User: The target is the medium/long-chain acyl-CoA thioesterase YigI from Rhodobacterales: MPLTAADAQTFLPTGFAPWVRALNLTITGISPTGATLTMPITDDLARMGGIISGQALAAMADTAMVFACFGQMDGFKPVATTNLDTQFLRPGTGDLIRCDAEIVRAGKALIFARATMVALPSDKAVATATATFFVP

The starting nanobody, numbered sequentially along its chain, is: QLQLVESGGGLVQAGGSLRLSCTASGSVIGMGWFRQGPGKEREFVAYIVVAEGGTYYADSVKGRFTISRDNAKNTLYLQMNSLKSEDTAVYYCAADDLFRIGRRVWGKGTRVTVSS

In silico complex, binder last:
Amino acid sequence: MPLTAADAQTFLPTGFAPWVRALNLTITGISPTGATLTMPITDDLARMGGIISGQALAAMADTAMVFACFGQMDGFKPVATTNLDTQFLRPGTGDLIRCDAEIVRAGKALIFARATMVALPSDKAVATATATFFVP
Amino acid sequence: QLQLVESGGGLVQAGGSLRLSCTASGSVIGMGWFRQGPGKEREFVAYIVVAEGGTYYADSVKGRFTISRDNAKNTLYLQMNSLKSEDTAVYYCAADDLFRIGRRVWGKGTRVTVSS
Repeated sequence: MPLTAADAQTFLPTGFAPWVRALNLTITGISPTGATLTMPITDDLARMGGIISGQALAAMADTAMVFACFGQMDGFKPVATTNLDTQFLRPGTGDLIRCDAEIVRAGKALIFARATMVALPSDKAVATATATFFVP
Repeated sequence: QLQLVESGGGLVQAGGSLRLSCTASGSVIGMGWFRQGPGKEREFVAYIVVAEGGTYYADSVKGRFTISRDNAKNTLYLQMNSLKSEDTAVYYCAADDLFRIGRRVWGKGTRVTVSS
């Protein structure tokens, strides 16, 4: 059975460090090609002026790309992030950040992924990321 | 391959109403509406997430437009009330493909003209 968004949502609090819960991530889609997550722009995650922090965006991107790996592997098998490169394109304001995490290439030992983050409702890109994951 | 079929555009008087529809042929993460007015860039109008039903609107349409979805028919609707001349645009349905993450699919567009 392919993994569902509900399966991934249930796994999140058990498979990640407790502080990741503070992002209030919702998995809205997961498939063999990737995962899509949302993160509300809350006072705890935003700077003055309601601008989402870069730390929250980087953490969201890393987490989303891990779920993309789970979708690709069709299982909650552990992976380790070996690198994460995030570019911040514009201030993130609004209600919500949506992250689309995509598998670029999956080999036996390494999975390459990328992510794009947009703010809603404006639908403007606020950040991009790339990462490599080691498959133990 | 995910495909979208739109309908419902037309000519309407200012203050009037129109309802757009868009049917998707496959599984989607969410669907939405965008519009492009004469000489302008395409802009976001409204979006709905399938799994949780969350809806999102551009500030310019809040309170006037309502996005909804019939899950059984895989059909997206946009109810447009209190139409203004600045709502004149080609309206495009968009869907985010569940099985091709990062790939957004666009409809052909349906023209809405609001006359005074």

Reply: Every structure and outcome here comes from computational prediction, with nothing measured in a lab.

User: The first step is Ile101→Leu, in the binder's CDR3 loop. Ile101 makes a backbone hydrogen bond to target Thr33 and rests against Thr33, Gly34, Ala35 and Asp100. Keep or toss, binding-wise?

Reply: Toss; predicted binding worsens sharply. The variant has no reliable placement on the target. Leucine matches isoleucine in size but branches one carbon farther out, so shape probably matters here.

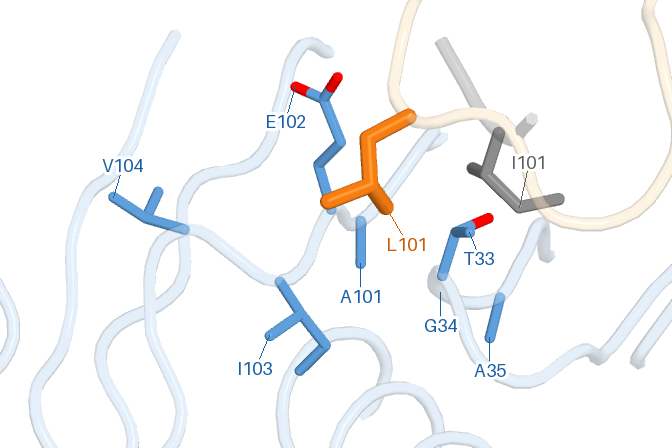
Ile101→Leu laid onto the parent's pose, with the old side chain gray, the new one orange and target residues, including Thr33, Gly34 and Ala35, blue. Dashes in these pictures mark polar contacts in a single prediction; only those that persist from model to model count as bonds in the text.

User: Binder Ala51, in CDR2, only grazes target Thr28. Is Ala51→Val enhancing, neutral or detrimental for affinity?

Reply: Enhancing, in the prediction. Val51 sits against Thr28 on a target strand and also reaches Ala5 in a helix. Its two extra methyl groups plausibly fill space that alanine leaves empty. The mutation joins the parent sequence, the best design so far.

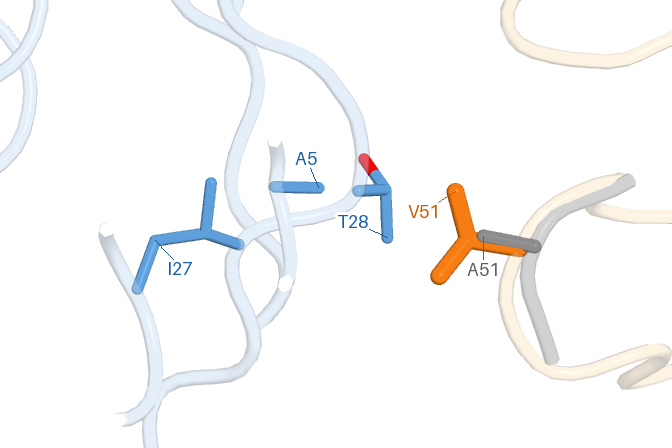
Ala51→Val beside target Ala5, Ile27 and Thr28.

User: Nearby, binder Val49 also lies against target Thr28. Would Val49→Ile disrupt binding?

Reply: No, it is predicted to enhance binding. Ile49 has the same partner, Thr28. Isoleucine keeps valine's branch next to the backbone and adds a carbon, which may make the existing contact snugger. The parent sequence now carries Val49→Ile + Ala51→Val.

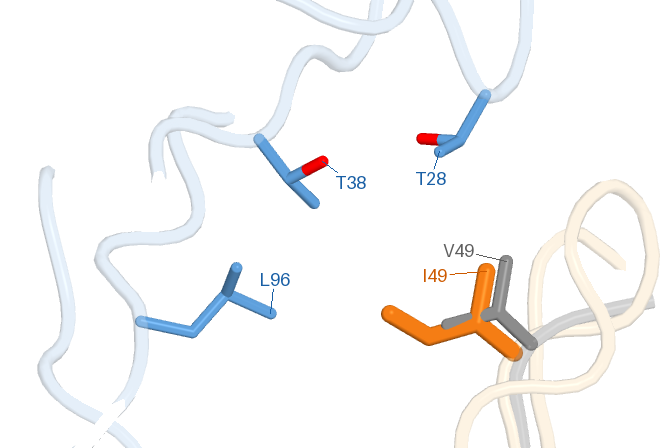
Val49→Ile with target Thr28, Thr38 and Leu96.

User: Binder Tyr56, at the end of CDR2, covers target Asp95, Leu96 and Leu120. Up, down or flat: how does Tyr56→Asn affect binding?

Reply: Down, steeply, in the prediction, and no dependable complex emerges. A small polar amide probably cannot replace an aromatic ring spread over two leucines. Tyr56 stays.

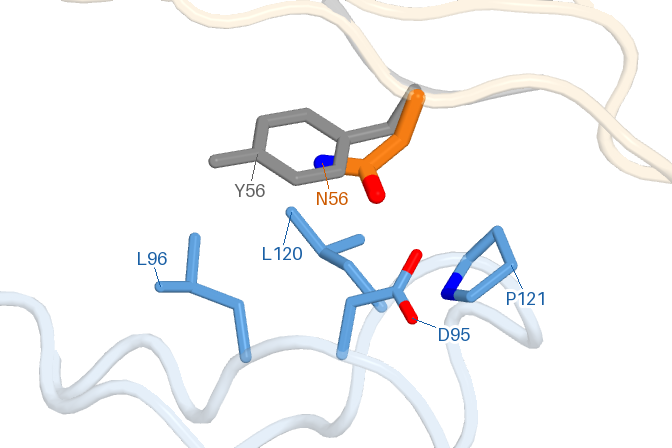
Tyr56→Asn overlaid on the parent's pose, near target Asp95, Leu96 and Leu120.

User: Binder Asp96, in CDR3, lies against target Arg98 and forms a salt bridge with it. Is Asp96→Thr tolerated without loss of affinity?

Reply: No, much of the predicted affinity is lost, and the binder's position becomes uncertain. Threonine can form hydrogen bonds but has no negative charge to pair with arginine, which likely explains the loss.

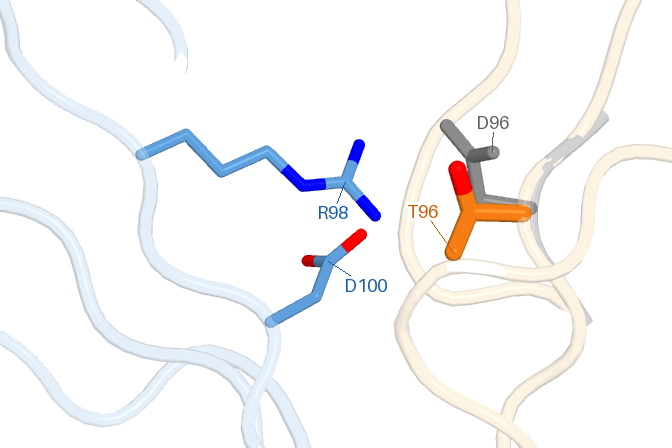
Asp96→Thr in the parent's pose, with target Arg98 and Asp100.

User: In the current parent sequence, Ile101 touches target Thr33, Gly34, Thr36 and Asp100, with its backbone hydrogen bond to Thr33. Ile101→Pro: keep or toss?

Reply: Toss; modelled binding is far worse, with no trustworthy arrangement to inspect. Proline restricts the backbone and lacks an amide hydrogen, so it may upset both the loop's shape and its hydrogen bonding.

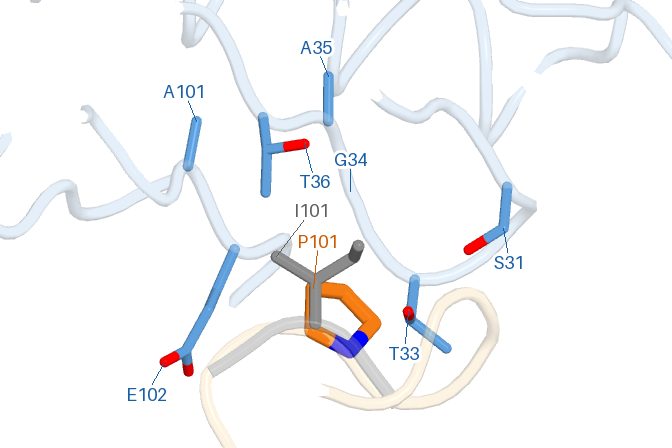
Ile101→Pro laid onto the parent's pose, by target Thr33, Gly34 and Thr36.

User: Binder Ile49 rests on target Thr28. How would you classify Ile49→Leu: enhancing, neutral or detrimental?

Reply: Detrimental to predicted affinity. Leu49 loses Thr28 and only brushes target Thr38 and Leu96. Valine and isoleucine both branch at the beta carbon and both meet Thr28, suggesting that early branching puts bulk where this strand can use it. Ile49 stays.

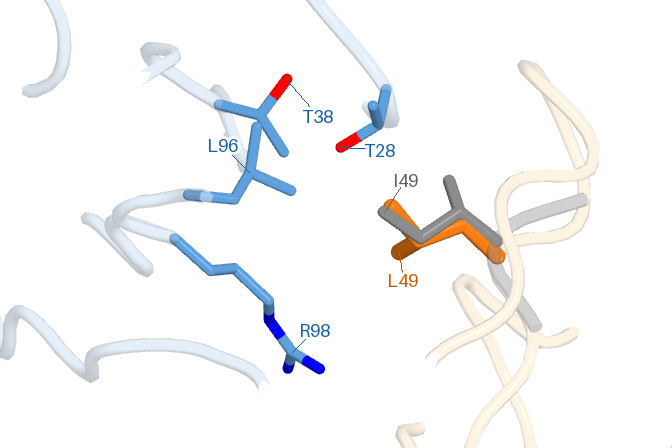
Ile49→Leu among target Thr28, Thr38, Leu96 and Arg98.

User: Binder Leu98, in CDR3, contacts target Gly29 and Ser31 and makes a backbone hydrogen bond to Ser31. Would Leu98→His disrupt binding?

Reply: Yes, binding is predicted to weaken. His98 trades those contacts for a hydrogen bond to the backbone of target Ile30, while binder Phe99 loses its packing against target Ser31 and Pro32. The more polar ring seems to unsettle this stretch of loop, costing more than the new bond returns. Leu98 stays.

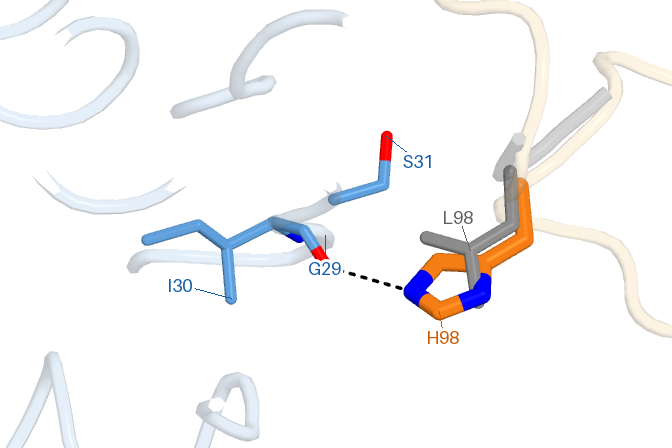
Leu98→His alongside target Gly29, Ile30 and Ser31.

User: Binder Gly102, also in CDR3, makes only glancing contact with target Asp100 and Glu102. Does Gly102→Lys send binding up, down or leave it flat?

Reply: Far down, as computed, and the binder finds no convincing position. Lysine would complement the two acids in charge, but the loop may need glycine's small size or its unusual backbone freedom.

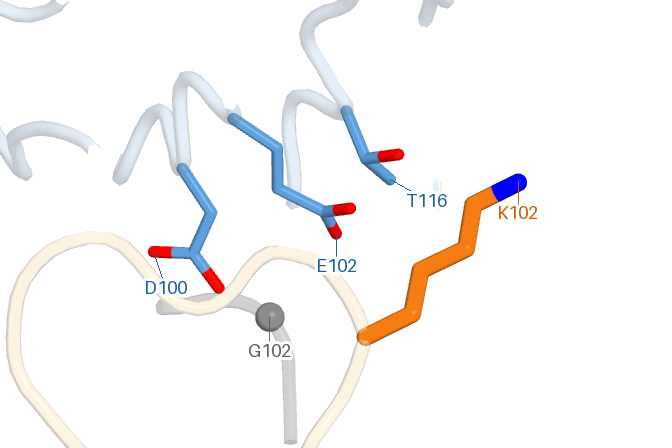
Gly102→Lys overlaid on the parent's pose, near target Asp100, Glu102 and Thr116.

User: Back to binder Asp96, the salt-bridge partner of target Arg98. Is Asp96→Arg tolerated?

Reply: No, predicted affinity drops heavily, leaving no reliable contacts to read. Reversing the charge would put two arginines together, probably turning an attraction into a repulsion.

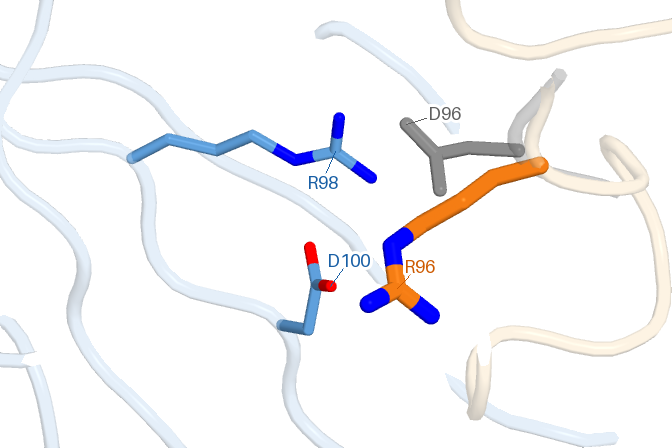
Asp96→Arg in the parent's pose, beside target Arg98 and Asp100.

User: Gly102→Met changes the binder glycine that skims target Asp100 and Glu102. Keep or toss?

Reply: Toss; expected binding is much weaker, and the docking is uncertain. Methionine is uncharged, so lysine's charge is unlikely to be the whole problem. Either side chain may crowd or reshape the loop.

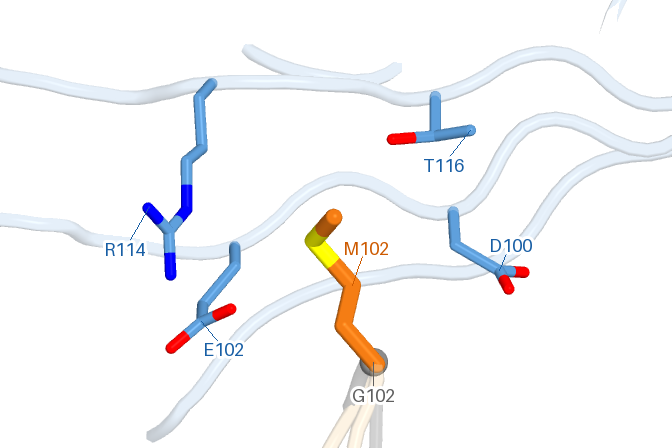
Gly102→Met with target Asp100, Glu102, Arg114 and Thr116.

User: Binder Glu52, in CDR2, forms a hydrogen bond with target Thr38. Is Glu52→Asp enhancing, neutral or detrimental?

Reply: Enhancing, by the prediction. Asp52 keeps the charge on a side chain one carbon shorter, gives up the Thr38 bond and just grazes target Thr26. These contacts do not explain the gain. The parent sequence becomes Val49→Ile + Ala51→Val + Glu52→Asp.

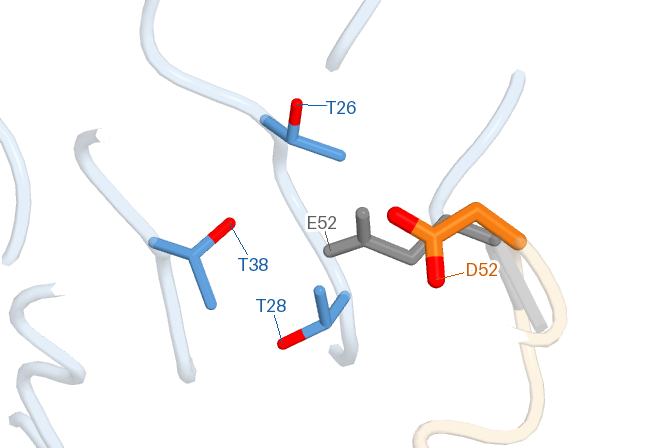
Glu52→Asp near target Thr26, Thr28 and Thr38.

User: Binder Ile101 now sits against target Thr33, Gly34, Ala35 and Asp100, retaining the backbone hydrogen bond to Thr33. Would Ile101→Ala disrupt binding?

Reply: Yes, predicted binding is severely disrupted, and the complex cannot be placed with confidence. Alanine could in principle make the same backbone bond, so the result suggests that isoleucine's side-chain packing matters in its own right.

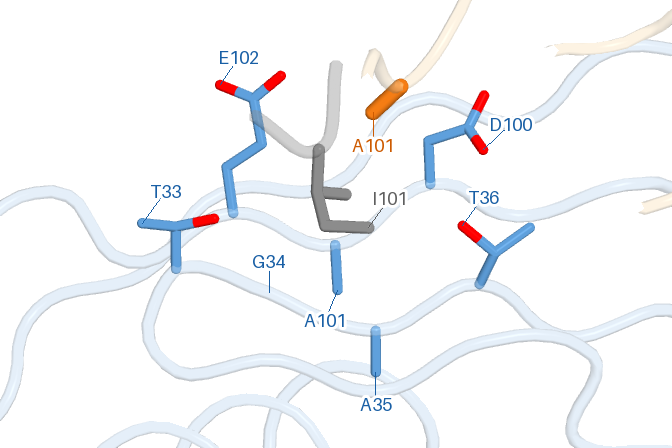
Ile101→Ala by target Thr33, Gly34, Ala35 and Asp100.

User: Binder Arg104, late in CDR3, forms a salt bridge with target Asp123 but also sits near the like charge of target Arg98. Up, down or flat for Arg104→Asn?

Reply: Down by a wide margin in predicted binding, with no well-defined complex. Asparagine removes both the attraction and the possible repulsion, and the bridge to Asp123 appears to count for more. Arg104 stays.

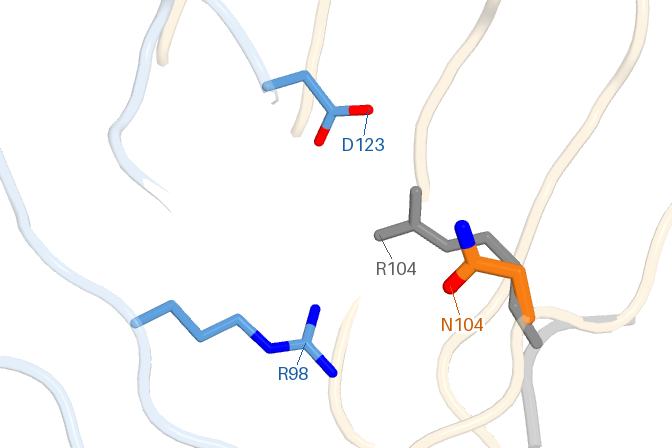
Arg104→Asn laid onto the parent's pose, with target Arg98 and Asp123.

User: Asp96→Trp puts an aromatic ring where the binder's carboxylate pairs with target Arg98. Is it tolerated without loss of affinity?

Reply: No, the computed loss is large, and the binding geometry is unresolved. Tryptophan can stack against arginine, but here that apparently cannot replace the charge pair, and its bulk may not fit.

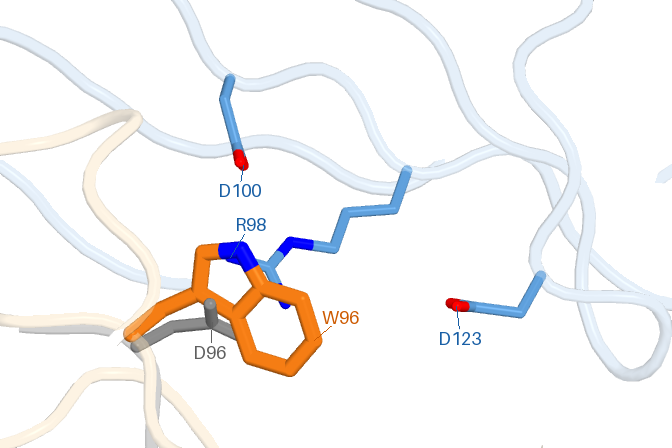
Asp96→Trp overlaid on the parent's pose, among target Arg98, Asp100 and Asp123.

User: Gly102→Ser adds a small polar side chain where the binder lightly touches target Asp100 and Glu102. Keep or toss?

Reply: Toss; predicted binding falls sharply, without a credible bound position. Since even serine fares like lysine and methionine, this spot probably needs backbone angles that favor glycine, or has no room for a side chain.

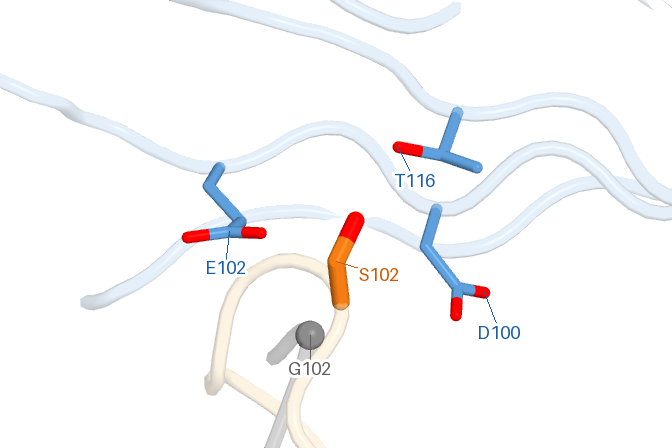
Gly102→Ser in the parent's pose, near target Asp100, Glu102 and Thr116.

User: With binder Asp96 still paired to target Arg98, is Asp96→Tyr enhancing, neutral or detrimental?

Reply: Strongly detrimental to modelled affinity, and no new contacts can be trusted. Threonine, arginine, tryptophan and tyrosine differ widely but all lack the negative charge, making the lost salt bridge the simplest shared explanation.

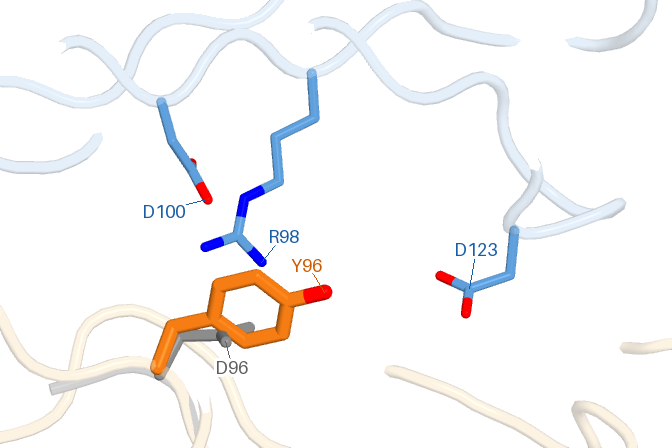
Asp96→Tyr laid onto the parent's pose, by target Arg98, Asp100 and Asp123.

User: This step applies Ile101→Leu to the parent sequence with its altered CDR2. Ile101 contacts target Thr33, Gly34, Ala35 and Asp100 and has its backbone bond to Thr33. Would the mutation disrupt binding here?

Reply: Yes, predicted binding is again far worse, with no secure placement. The CDR2 mutations do not rescue leucine. Together with proline and alanine, this points to a need for isoleucine's particular size and shape.

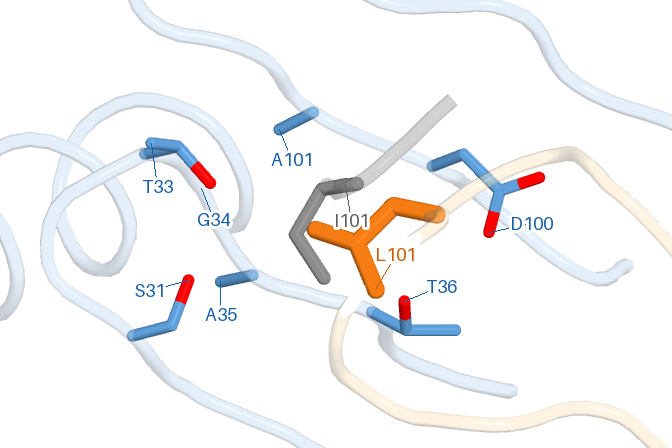
Ile101→Leu with target Thr33, Gly34, Ala35 and Asp100.

User: Which design ranks highest overall?

Reply: The one carrying Val49→Ile + Ala51→Val + Glu52→Asp. Its predicted binding is far better than that of the starting nanobody, and its interface is modelled with confidence.

Its sequence is: QLQLVESGGGLVQAGGSLRLSCTASGSVIGMGWFRQGPGKEREFVAYIIVVDGGTYYADSVKGRFTISRDNAKNTLYLQMNSLKSEDTAVYYCAADDLFRIGRRVWGKGTRVTVSS

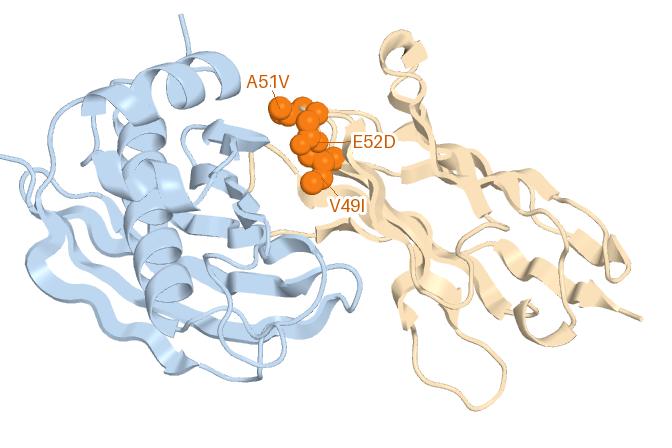
The whole final complex, with the target pale blue, the binder pale orange and the side chains from Val49→Ile + Ala51→Val + Glu52→Asp as orange spheres.

User: What does this target want from a binder?

Reply: The predictions favor beta-branched nonpolar side chains around target Thr28, with isoleucine at binder position 49 and valine at 51. At 52 they prefer aspartate to glutamate, for no reason evident in the contacts. They also favor the aromatic ring of binder Tyr56 over target Leu96 and Leu120.

In CDR3, they favor binder Leu98 and Ile101, which, along with Phe99, combine nonpolar packing with backbone hydrogen bonds along the target's strand and loop from Gly29 to Ala35. Two charge pairs appear to anchor the site: binder Asp96 with target Arg98, and binder Arg104 with target Asp123. Binder position 102 does best as glycine, even with target acids nearby.

The predictions argue against breaking either salt bridge, adding a side chain at 102, replacing Tyr56 or Leu98 with something more polar, or putting alanine or proline at 101. They also warn against treating leucine as interchangeable with isoleucine, since that swap lowers predicted binding at both 49 and 101.